Mutating a minibinder against YwqN

The target is YwqN, a putative NAD(P)H-dependent FMN-containing oxidoreductase from Bacillaceae.

Target sequence: MNVVVIHGSTRKNGNTEYLTYQAVPKNEGTHIYLRDYRITPIIDQRHEEGGFTPADDDMGKLAHIMLQHDILLFSTPIYWYSMSGPMKTFIDRWSQIMRDPKFPHFREELKKKTAYLIAVGGDHPAIKGLPLVQQFQYICQFFDMTFGGYVIGTANKPGQIIHDQTALHAASMLLKKPEN

Starting minibinder sequence: DIIDYLVNNDEIVIFGKKYKLVKKKIKSKNYKGYLVQNFGDTLYIRFYNEKGEQTLLKTFKKI

A model of the two together, with the target as the first chain:
Amino acid sequence: MNVVVIHGSTRKNGNTEYLTYQAVPKNEGTHIYLRDYRITPIIDQRHEEGGFTPADDDMGKLAHIMLQHDILLFSTPIYWYSMSGPMKTFIDRWSQIMRDPKFPHFREELKKKTAYLIAVGGDHPAIKGLPLVQQFQYICQFFDMTFGGYVIGTANKPGQIIHDQTALHAASMLLKKPEN
Amino acid sequence: DIIDYLVNNDEIVIFGKKYKLVKKKIKSKNYKGYLVQNFGDTLYIRFYNEKGEQTLLKTFKKI
Repeated sequence: MNVVVIHGSTRKNGNTEYLTYQAVPKNEGTHIYLRDYRITPIIDQRHEEGGFTPADDDMGKLAHIMLQHDILLFSTPIYWYSMSGPMKTFIDRWSQIMRDPKFPHFREELKKKTAYLIAVGGDHPAIKGLPLVQQFQYICQFFDMTFGGYVIGTANKPGQIIHDQTALHAASMLLKKPEN
Repeated sequence: DIIDYLVNNDEIVIFGKKYKLVKKKIKSKNYKGYLVQNFGDTLYIRFYNEKGEQTLLKTFKKI
């Protein structure tokens, strides 16, 4: 089974990326760093005659890559108790992609996949990160995707994630079969 | 505390669904972190001490 990691991190080599690499090393799998791509925010046209206007950006390429993988690992810092702006912008565009004639099977393909979440926050994220987990559960539920699991790490200052040994180990196990 | 909830209950509600404990393996009673692995009808919850060593595995089935 192949994995794509969708990084919503806003800076290179931060705590969230470090934790995520325990699950999928940087040199393995497919890694998408949303900060490196141009994704215009959604303009909701679902009820307009003719539907959504195609955007001239990177969203279609990223959606295509995502659909080629069995496992989706979403990796985001916890910003204001939610996902990062880049991650939110990417997922919001799913409303357009699911109605795009170039993606006639978007929902059917997502249904086959398993999604995971890795998130890092500095403000009691073991509790205050749970609303973000619930948001991802509902996103998965909408598409009949399996929400396979999650890891919440604690870090505020750069480099602090190395002190969260339970999160590091949990991340290393996140995608592994239970009896291996 | 979510760890206390997951450790101390033989029936749990998570991801909007109910699960009942069918198996557990205990190595120690030190529970500082956890991992939920959801395979649809089967839920595996692993617990770890502060060193990242697994201390408890609970297996649940959806009801």

All structures and binding effects described here were computed, and none was measured.

Variant 1. With G16N, computed binding was essentially unchanged from the parent sequence, meaning the best design so far, here the starting one. G16, in a binder loop, had no lasting contact with the target, whereas asparagine hydrogen-bonded to target Q137. An exposed hydrogen bond may gain little, since both partners could otherwise bond to water. The mutation was not kept.

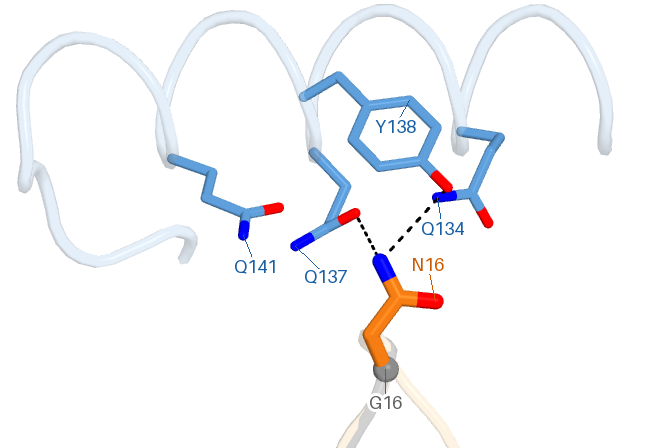
G16N beside target Q134, Q137, Y138 and Q141, with the old side chain gray, the new one orange and target residues blue. Here and below, any dashes link polar atoms that lie close in one sampled model; the text follows the consensus of the predictions, so the two can differ.

Variant 2. G16N together with G52N came out far behind in the prediction and was dropped. N16 hydrogen-bonded to target Q137 and Y138. In another binder loop, G52 had only grazed the target, while N52 bonded to the backbone of target Q165 and lay against H169. Binder Y48, however, lost its packing on target T166 and A170. Since G16N alone was neutral, N52 may have been poorly accommodated in this particular sequence.

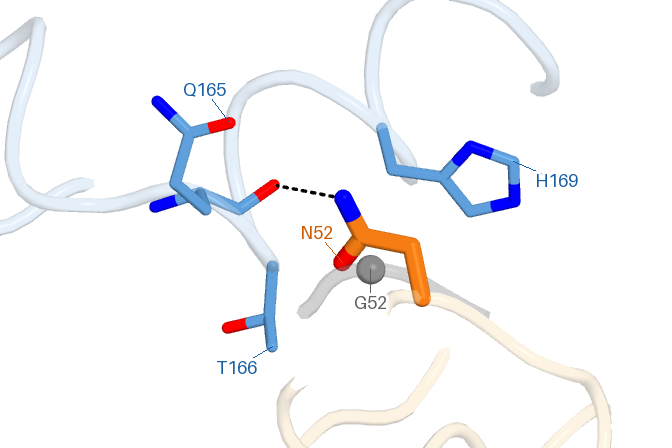
G52N near target Q165, T166 and H169.

Variant 3. Pairing G16N with Y48F gave a design predicted to bind more tightly. Y48, on the binder's fourth strand, had rested on target T166, H169 and A170, and F48 kept T166 and A170. N16 now hydrogen-bonded to target Q134 and Q141, and binder R46 gained packing on target M173. Shedding the tyrosine hydroxyl may suit this partly nonpolar helix face, though Y48F was not tested alone. Both mutations entered the parent sequence.

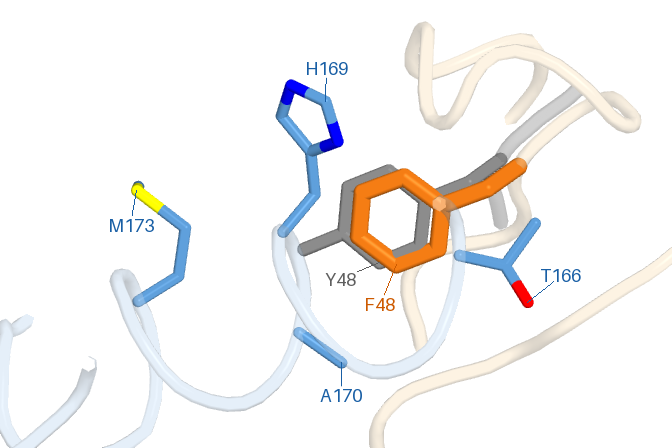
Y48F with target T166, H169, A170 and M173.

Variant 4. I26K left the prediction about level. Neither isoleucine nor lysine at this position on the binder's second strand made steady contact with the target, which probably explains the indifference to charge. A hydrogen bond appeared between the backbone of binder G52 and target H169, without evident benefit. The parent sequence stayed as it was.

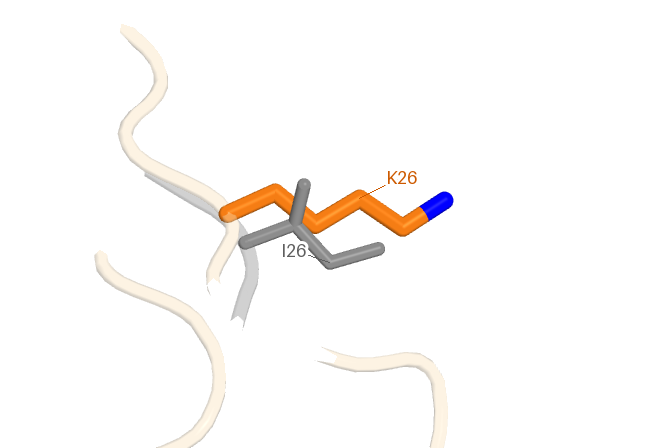
I26K, with no target residue near enough to be drawn.

Variant 5. L35S, V36Q, Q37L and R46F together sent computed binding sharply down, and all were discarded. No reliable bound arrangement emerged, so only the old contacts can be read. L35 had lain on target A170, M173 and L174, V36 on Y150, and R46 on M173 and P178. Q37 had hydrogen-bonded to the target backbone at M173, L174 and K176. Making nonpolar positions polar while removing a hydrogen-bonding amide plausibly spoiled the match along the binder's third strand, but no single mutation can be blamed.

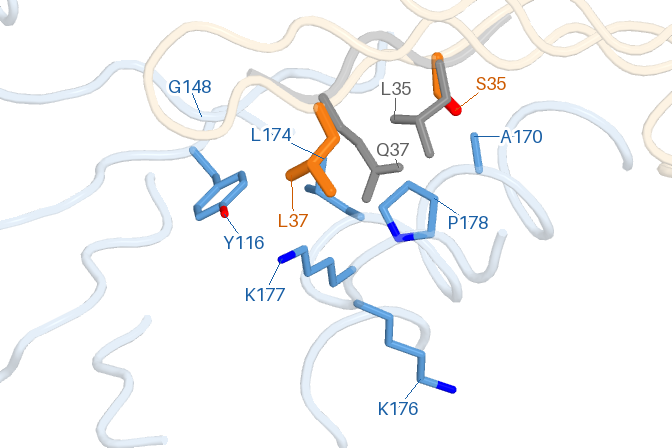
L35S and Q37L overlaid on the parent's pose, near target G148, A170, L174, K176 and P178.

Variant 6. F39K came out ahead in the prediction. F39, on the third strand, had packed against target K177 and P178, while lysine only brushed P178. Elsewhere, binder I2 settled against target I127 and L130 and binder F48 reached M173, although R46 lost its packing on P178. A flexible, charged side chain may suit the target's polar C-terminal loop better than an aromatic ring, but the local contacts alone do not account for the gain. K39 was carried forward.

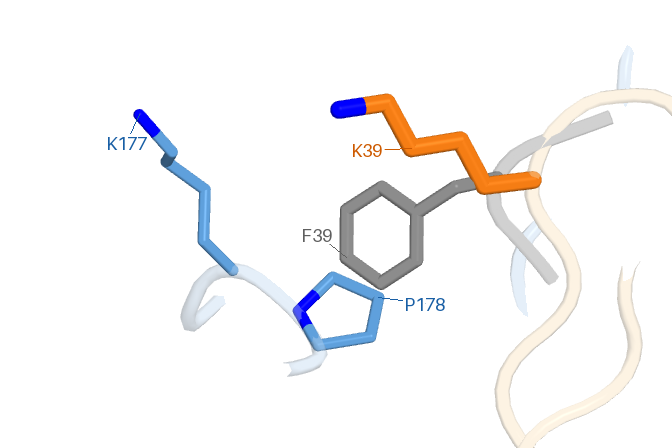
F39K next to target K177 and P178.

Variant 7. The K32V variant was predicted to bind more weakly, so lysine stayed. Both side chains at this third-strand position made only glancing contact with target T166. The backbone of binder K51 lost a hydrogen bond to target H169, but these contacts offer no clear explanation for the decline.

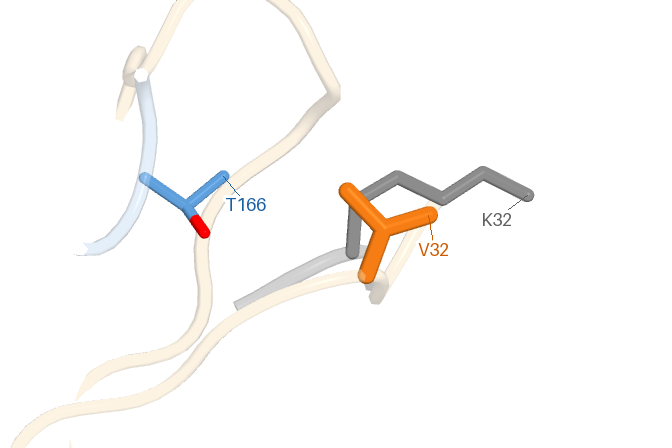
K32V near target T166.

Variant 8. L35M made no appreciable difference to computed binding and was not adopted. Methionine preserved leucine's contacts with target A170, M173 and L174 and also reached V151. This hydrophobic patch seems to accept another nonpolar side chain of similar size without rewarding the extra reach. The bond from binder K51 to target H169 vanished here too, which argues against it as the cause of the previous result.

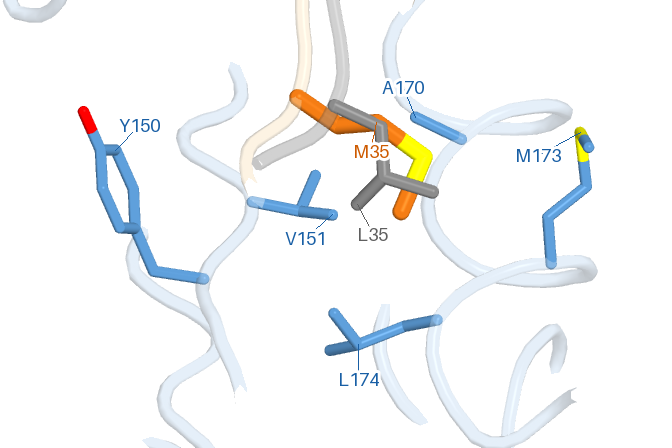
L35M among target Y150, V151, A170, M173 and L174.

Variant 9. The combination of L35A and Y44R fell far behind in the prediction and was set aside. The model found no convincing placement on the target. Alanine is too short to cover target A170, M173 and L174 as L35 had, and arginine replaced a fourth-strand ring that had rested on target P178 and E179. Either loss could have mattered, and the prospect of arginine pairing with E179 evidently did not compensate.

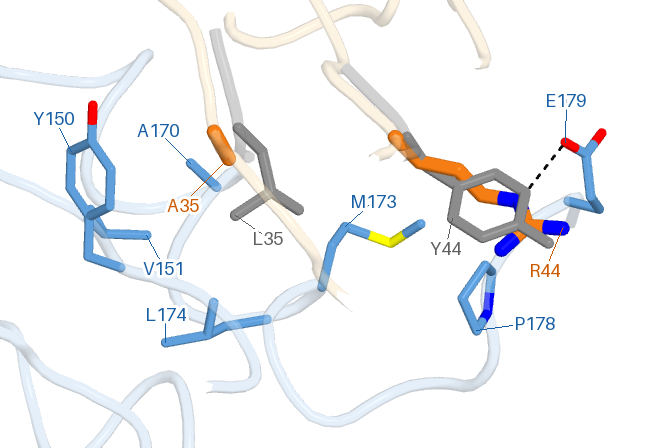
L35A and Y44R with target A170, M173, L174, P178 and E179.

Variant 10. A variant carrying F15Y, K32R, L35A and R46K was predicted to bind much more weakly, and the parent sequence was retained. Its position on the target was uncertain. Loop residue F15 had nestled against target Q137, F147 and Y150, where an added hydroxyl might be hard to bury. K32R and R46K preserved charge, the latter at a position touching target M173. Like variants 5 and 9, this one shrank L35, which makes that change a suspect, though it was never isolated.

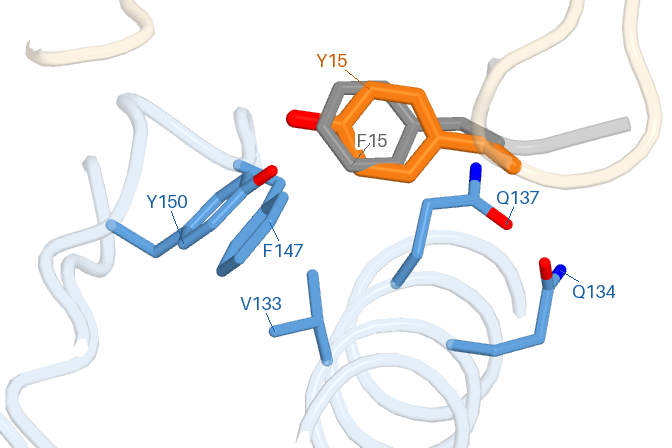
F15Y among target V133, Q134, Q137, F147 and Y150.

Variant 11. Computed binding held roughly steady with N38A, which was not kept. N38, on the third strand, had hydrogen-bonded to the backbone of target F147 and packed on G148. Alanine gave up those contacts but retained the main-chain hydrogen bond to G148. This suggests that the asparagine side chain contributed little beyond what the backbone supplied.

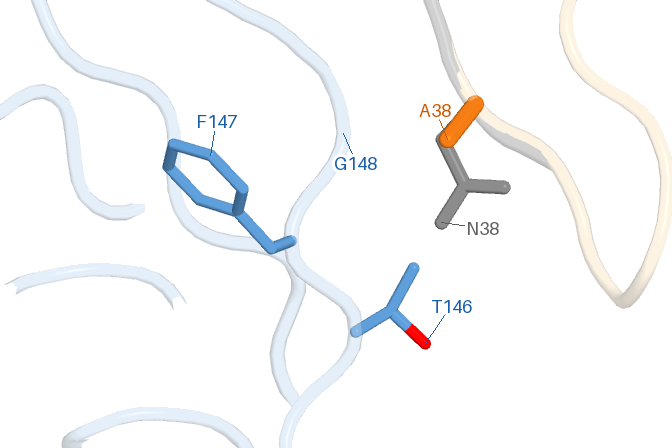
N38A beside target T146, F147 and G148.

Variant 12. With N38Q, computed binding went up. Glutamine preserved asparagine's hydrogen bonds to the backbone of target F147 and G148, and added a hydrogen bond to target Q137 and packing on F147. The backbone of binder N16 also gained a bond to target Q134, while binder I2 drew away from I127 and L130. The extra methylene probably let the amide bridge the target's loop and the neighboring helix. Q38 joined the parent sequence.

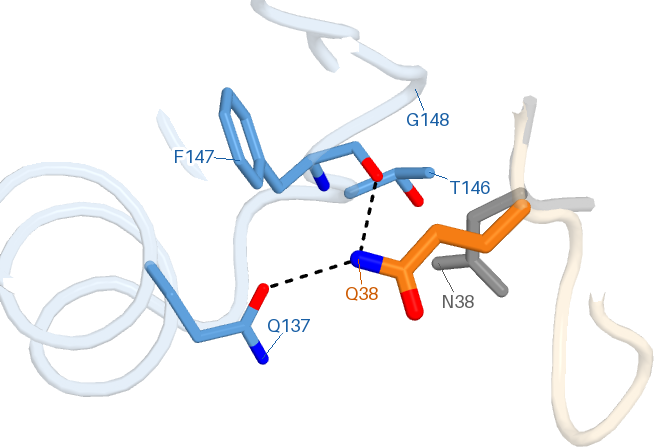
N38Q with target Q137, T146, F147 and G148.

Variant 13. The reversion N16G came out behind in the prediction, so N16 remained. Asparagine had hydrogen-bonded to target Y138 and, through its backbone, to Q134, whereas glycine merely skimmed Q134. Binder F15 also lost its packing on target F147, and binder Y34 and Q38 lost bonds to Y150 and F147, respectively. Although neutral in the starting design, asparagine seems to have steadied this region once the other mutations were present.

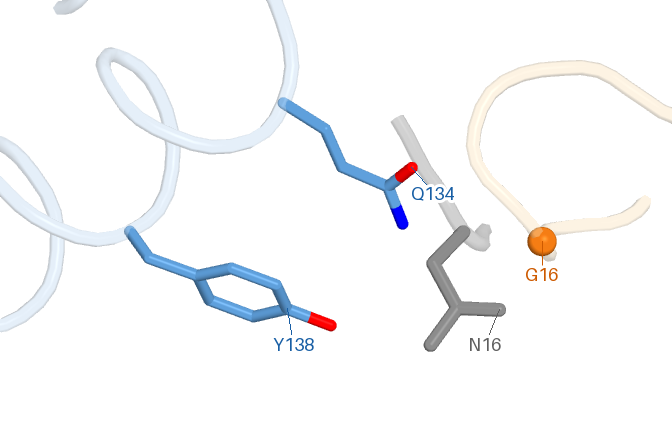
N16G near target Q134 and Y138.

Variant 14. I2W, L35I, R46N and E50Q together lowered computed binding, and none was retained. W2, in the binder's helix, packed on target I127, and I35 touched the same target residues as leucine. The shorter N46 lost arginine's hydrogen bond to the backbone of target P178, while Q50 gave up a faint loop contact. Binder N16 also lost its bonds to target Q134 and Y138. The lost hydrogen bonds may have outweighed the new packing, but the individual effects cannot be separated.

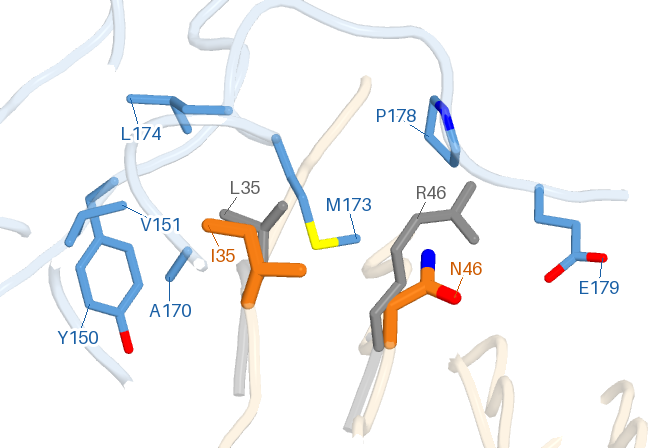
L35I and R46N with target V151, A170, M173, L174, P178 and E179.

Variant 15. For I14M with G52N, the prediction was much weaker binding, and the pair was rejected. No dependable pose was obtained. I14, on the first strand, had only grazed target Y150, as G52 had H169. Such marginal contacts do not explain so large a drop. Glycine permits backbone shapes that other residues adopt less easily, so a disturbed loop is possible, but unproven.

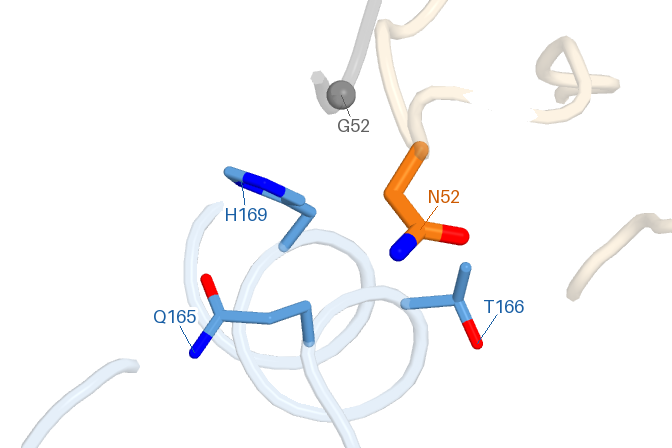
G52N overlaid on the parent's pose, near target Q165, T166 and H169.

Variant 16. K51D finished about even with the parent sequence in the prediction and was not taken up. The backbone of this binder loop residue had hydrogen-bonded to target H169, while aspartate made no persistent contact. Binder I2 regained packing on target I127 and L130, and R46 on M173. Either these offset the loss, or the bond and the positive charge mattered little.

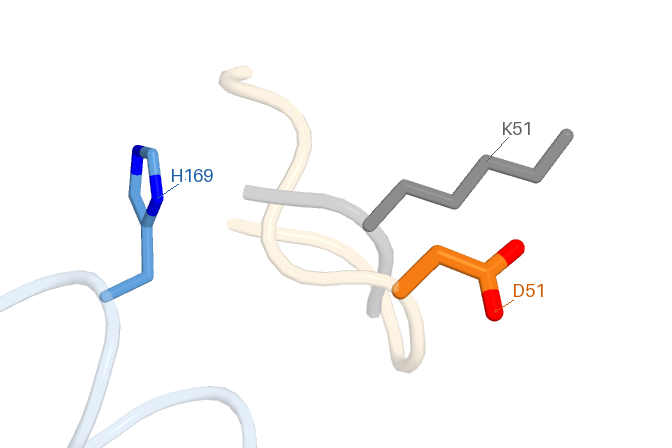
K51D beside target H169.

Variant 17. I14M, G52N, L57K and K61E together came out ahead in the prediction and became the new parent sequence. M14 stayed at the fringe of target Y150, while N52 lay against H169 and hydrogen-bonded to it through its own backbone. On the fifth strand, L57 had made no steady contact, but K57 bonded to the backbone of target P178 and E179, whose carbonyls suit a lysine's amino group. Position 61 remained out of contact. Comparison with variant 15 shows that L57K, K61E or both turned the result around, and its new bonds make K57 the likelier contributor.

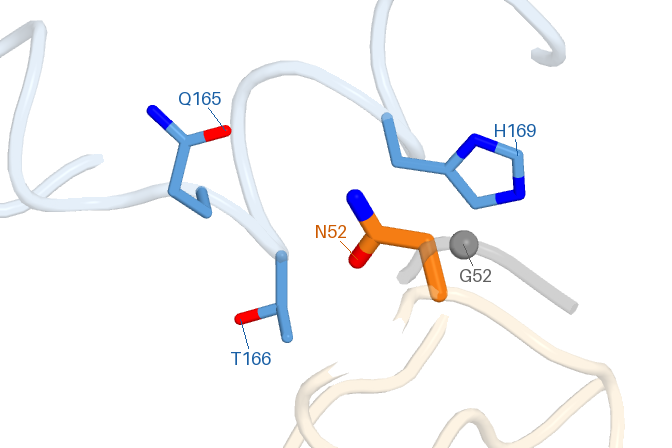
G52N with target Q165, T166 and H169.

Variant 18. The reversion Q38N was predicted to bind more weakly, so Q38 stayed. Asparagine kept the hydrogen bonds to the backbone of target F147 and G148 but lost the one to Q137. Binder V36 also lost its main-chain bond to target Y150, and binder F15 its packing on V133. As in variant 12, glutamine's greater reach appears to be what mattered.

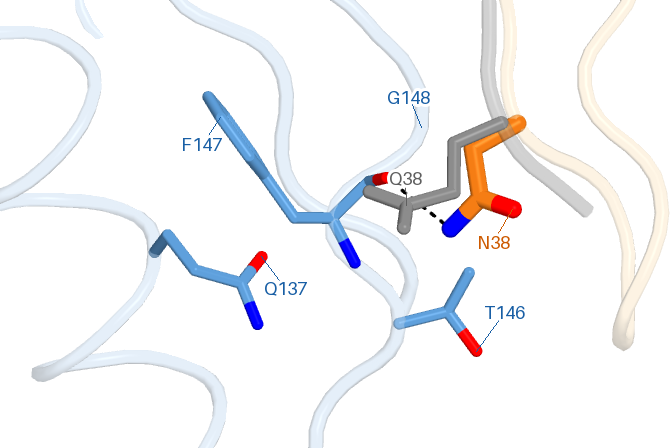
Q38N with target Q137, T146, F147 and G148.

The best design overall was variant 17, which came out far ahead of the start in the prediction and had a confidently modelled interface. It carried I14M, G16N, N38Q, F39K, Y48F, G52N, L57K and K61E.

Final sequence: DIIDYLVNNDEIVMFNKKYKLVKKKIKSKNYKGYLVQQKGDTLYIRFFNEKNEQTLKKTFEKI

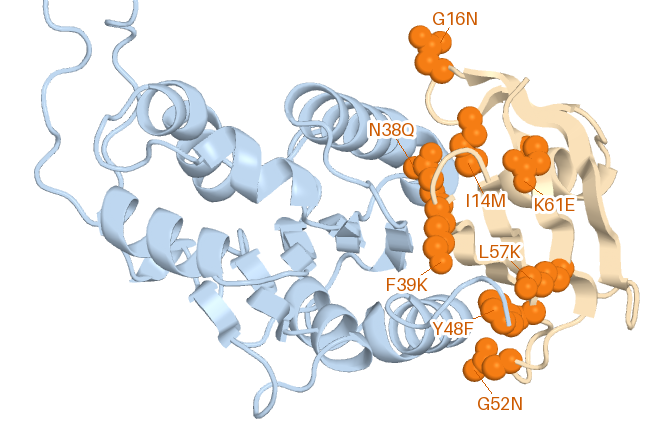
The whole final complex, with the target pale blue, the binder pale orange and side chains that differ from the start as orange spheres.

For this target, the predictions favor a binder strand running alongside target G148 to Y150, held by main-chain hydrogen bonds from binder V36 and Q38. Nonpolar packing surrounds it: binder F15 against target V133, F147 and Y150, binder Y34 against Y150, and leucine or methionine at binder position 35 on target A170, M173 and L174. Phenylalanine at binder position 48 covers target H169 and M173.

At the edges, the predictions favor polar side chains with the right reach. Asparagine at binder position 16 meets target Q134 and Y138, and glutamine at 38 extends to target Q137. The target's C-terminal stretch offers backbone groups to binder Q37, R46 and K57 and a surface for binder Y44, while target E179 forms a salt bridge with binder K39 in the final model.

The predictions argue against shortening Q38, returning N16 to glycine or putting valine at binder position 32. Small residues at binder position 35 also look risky, though they were only tried alongside other mutations. N52 calls for caution, as it was favorable only in a design that also carried K57 and E61.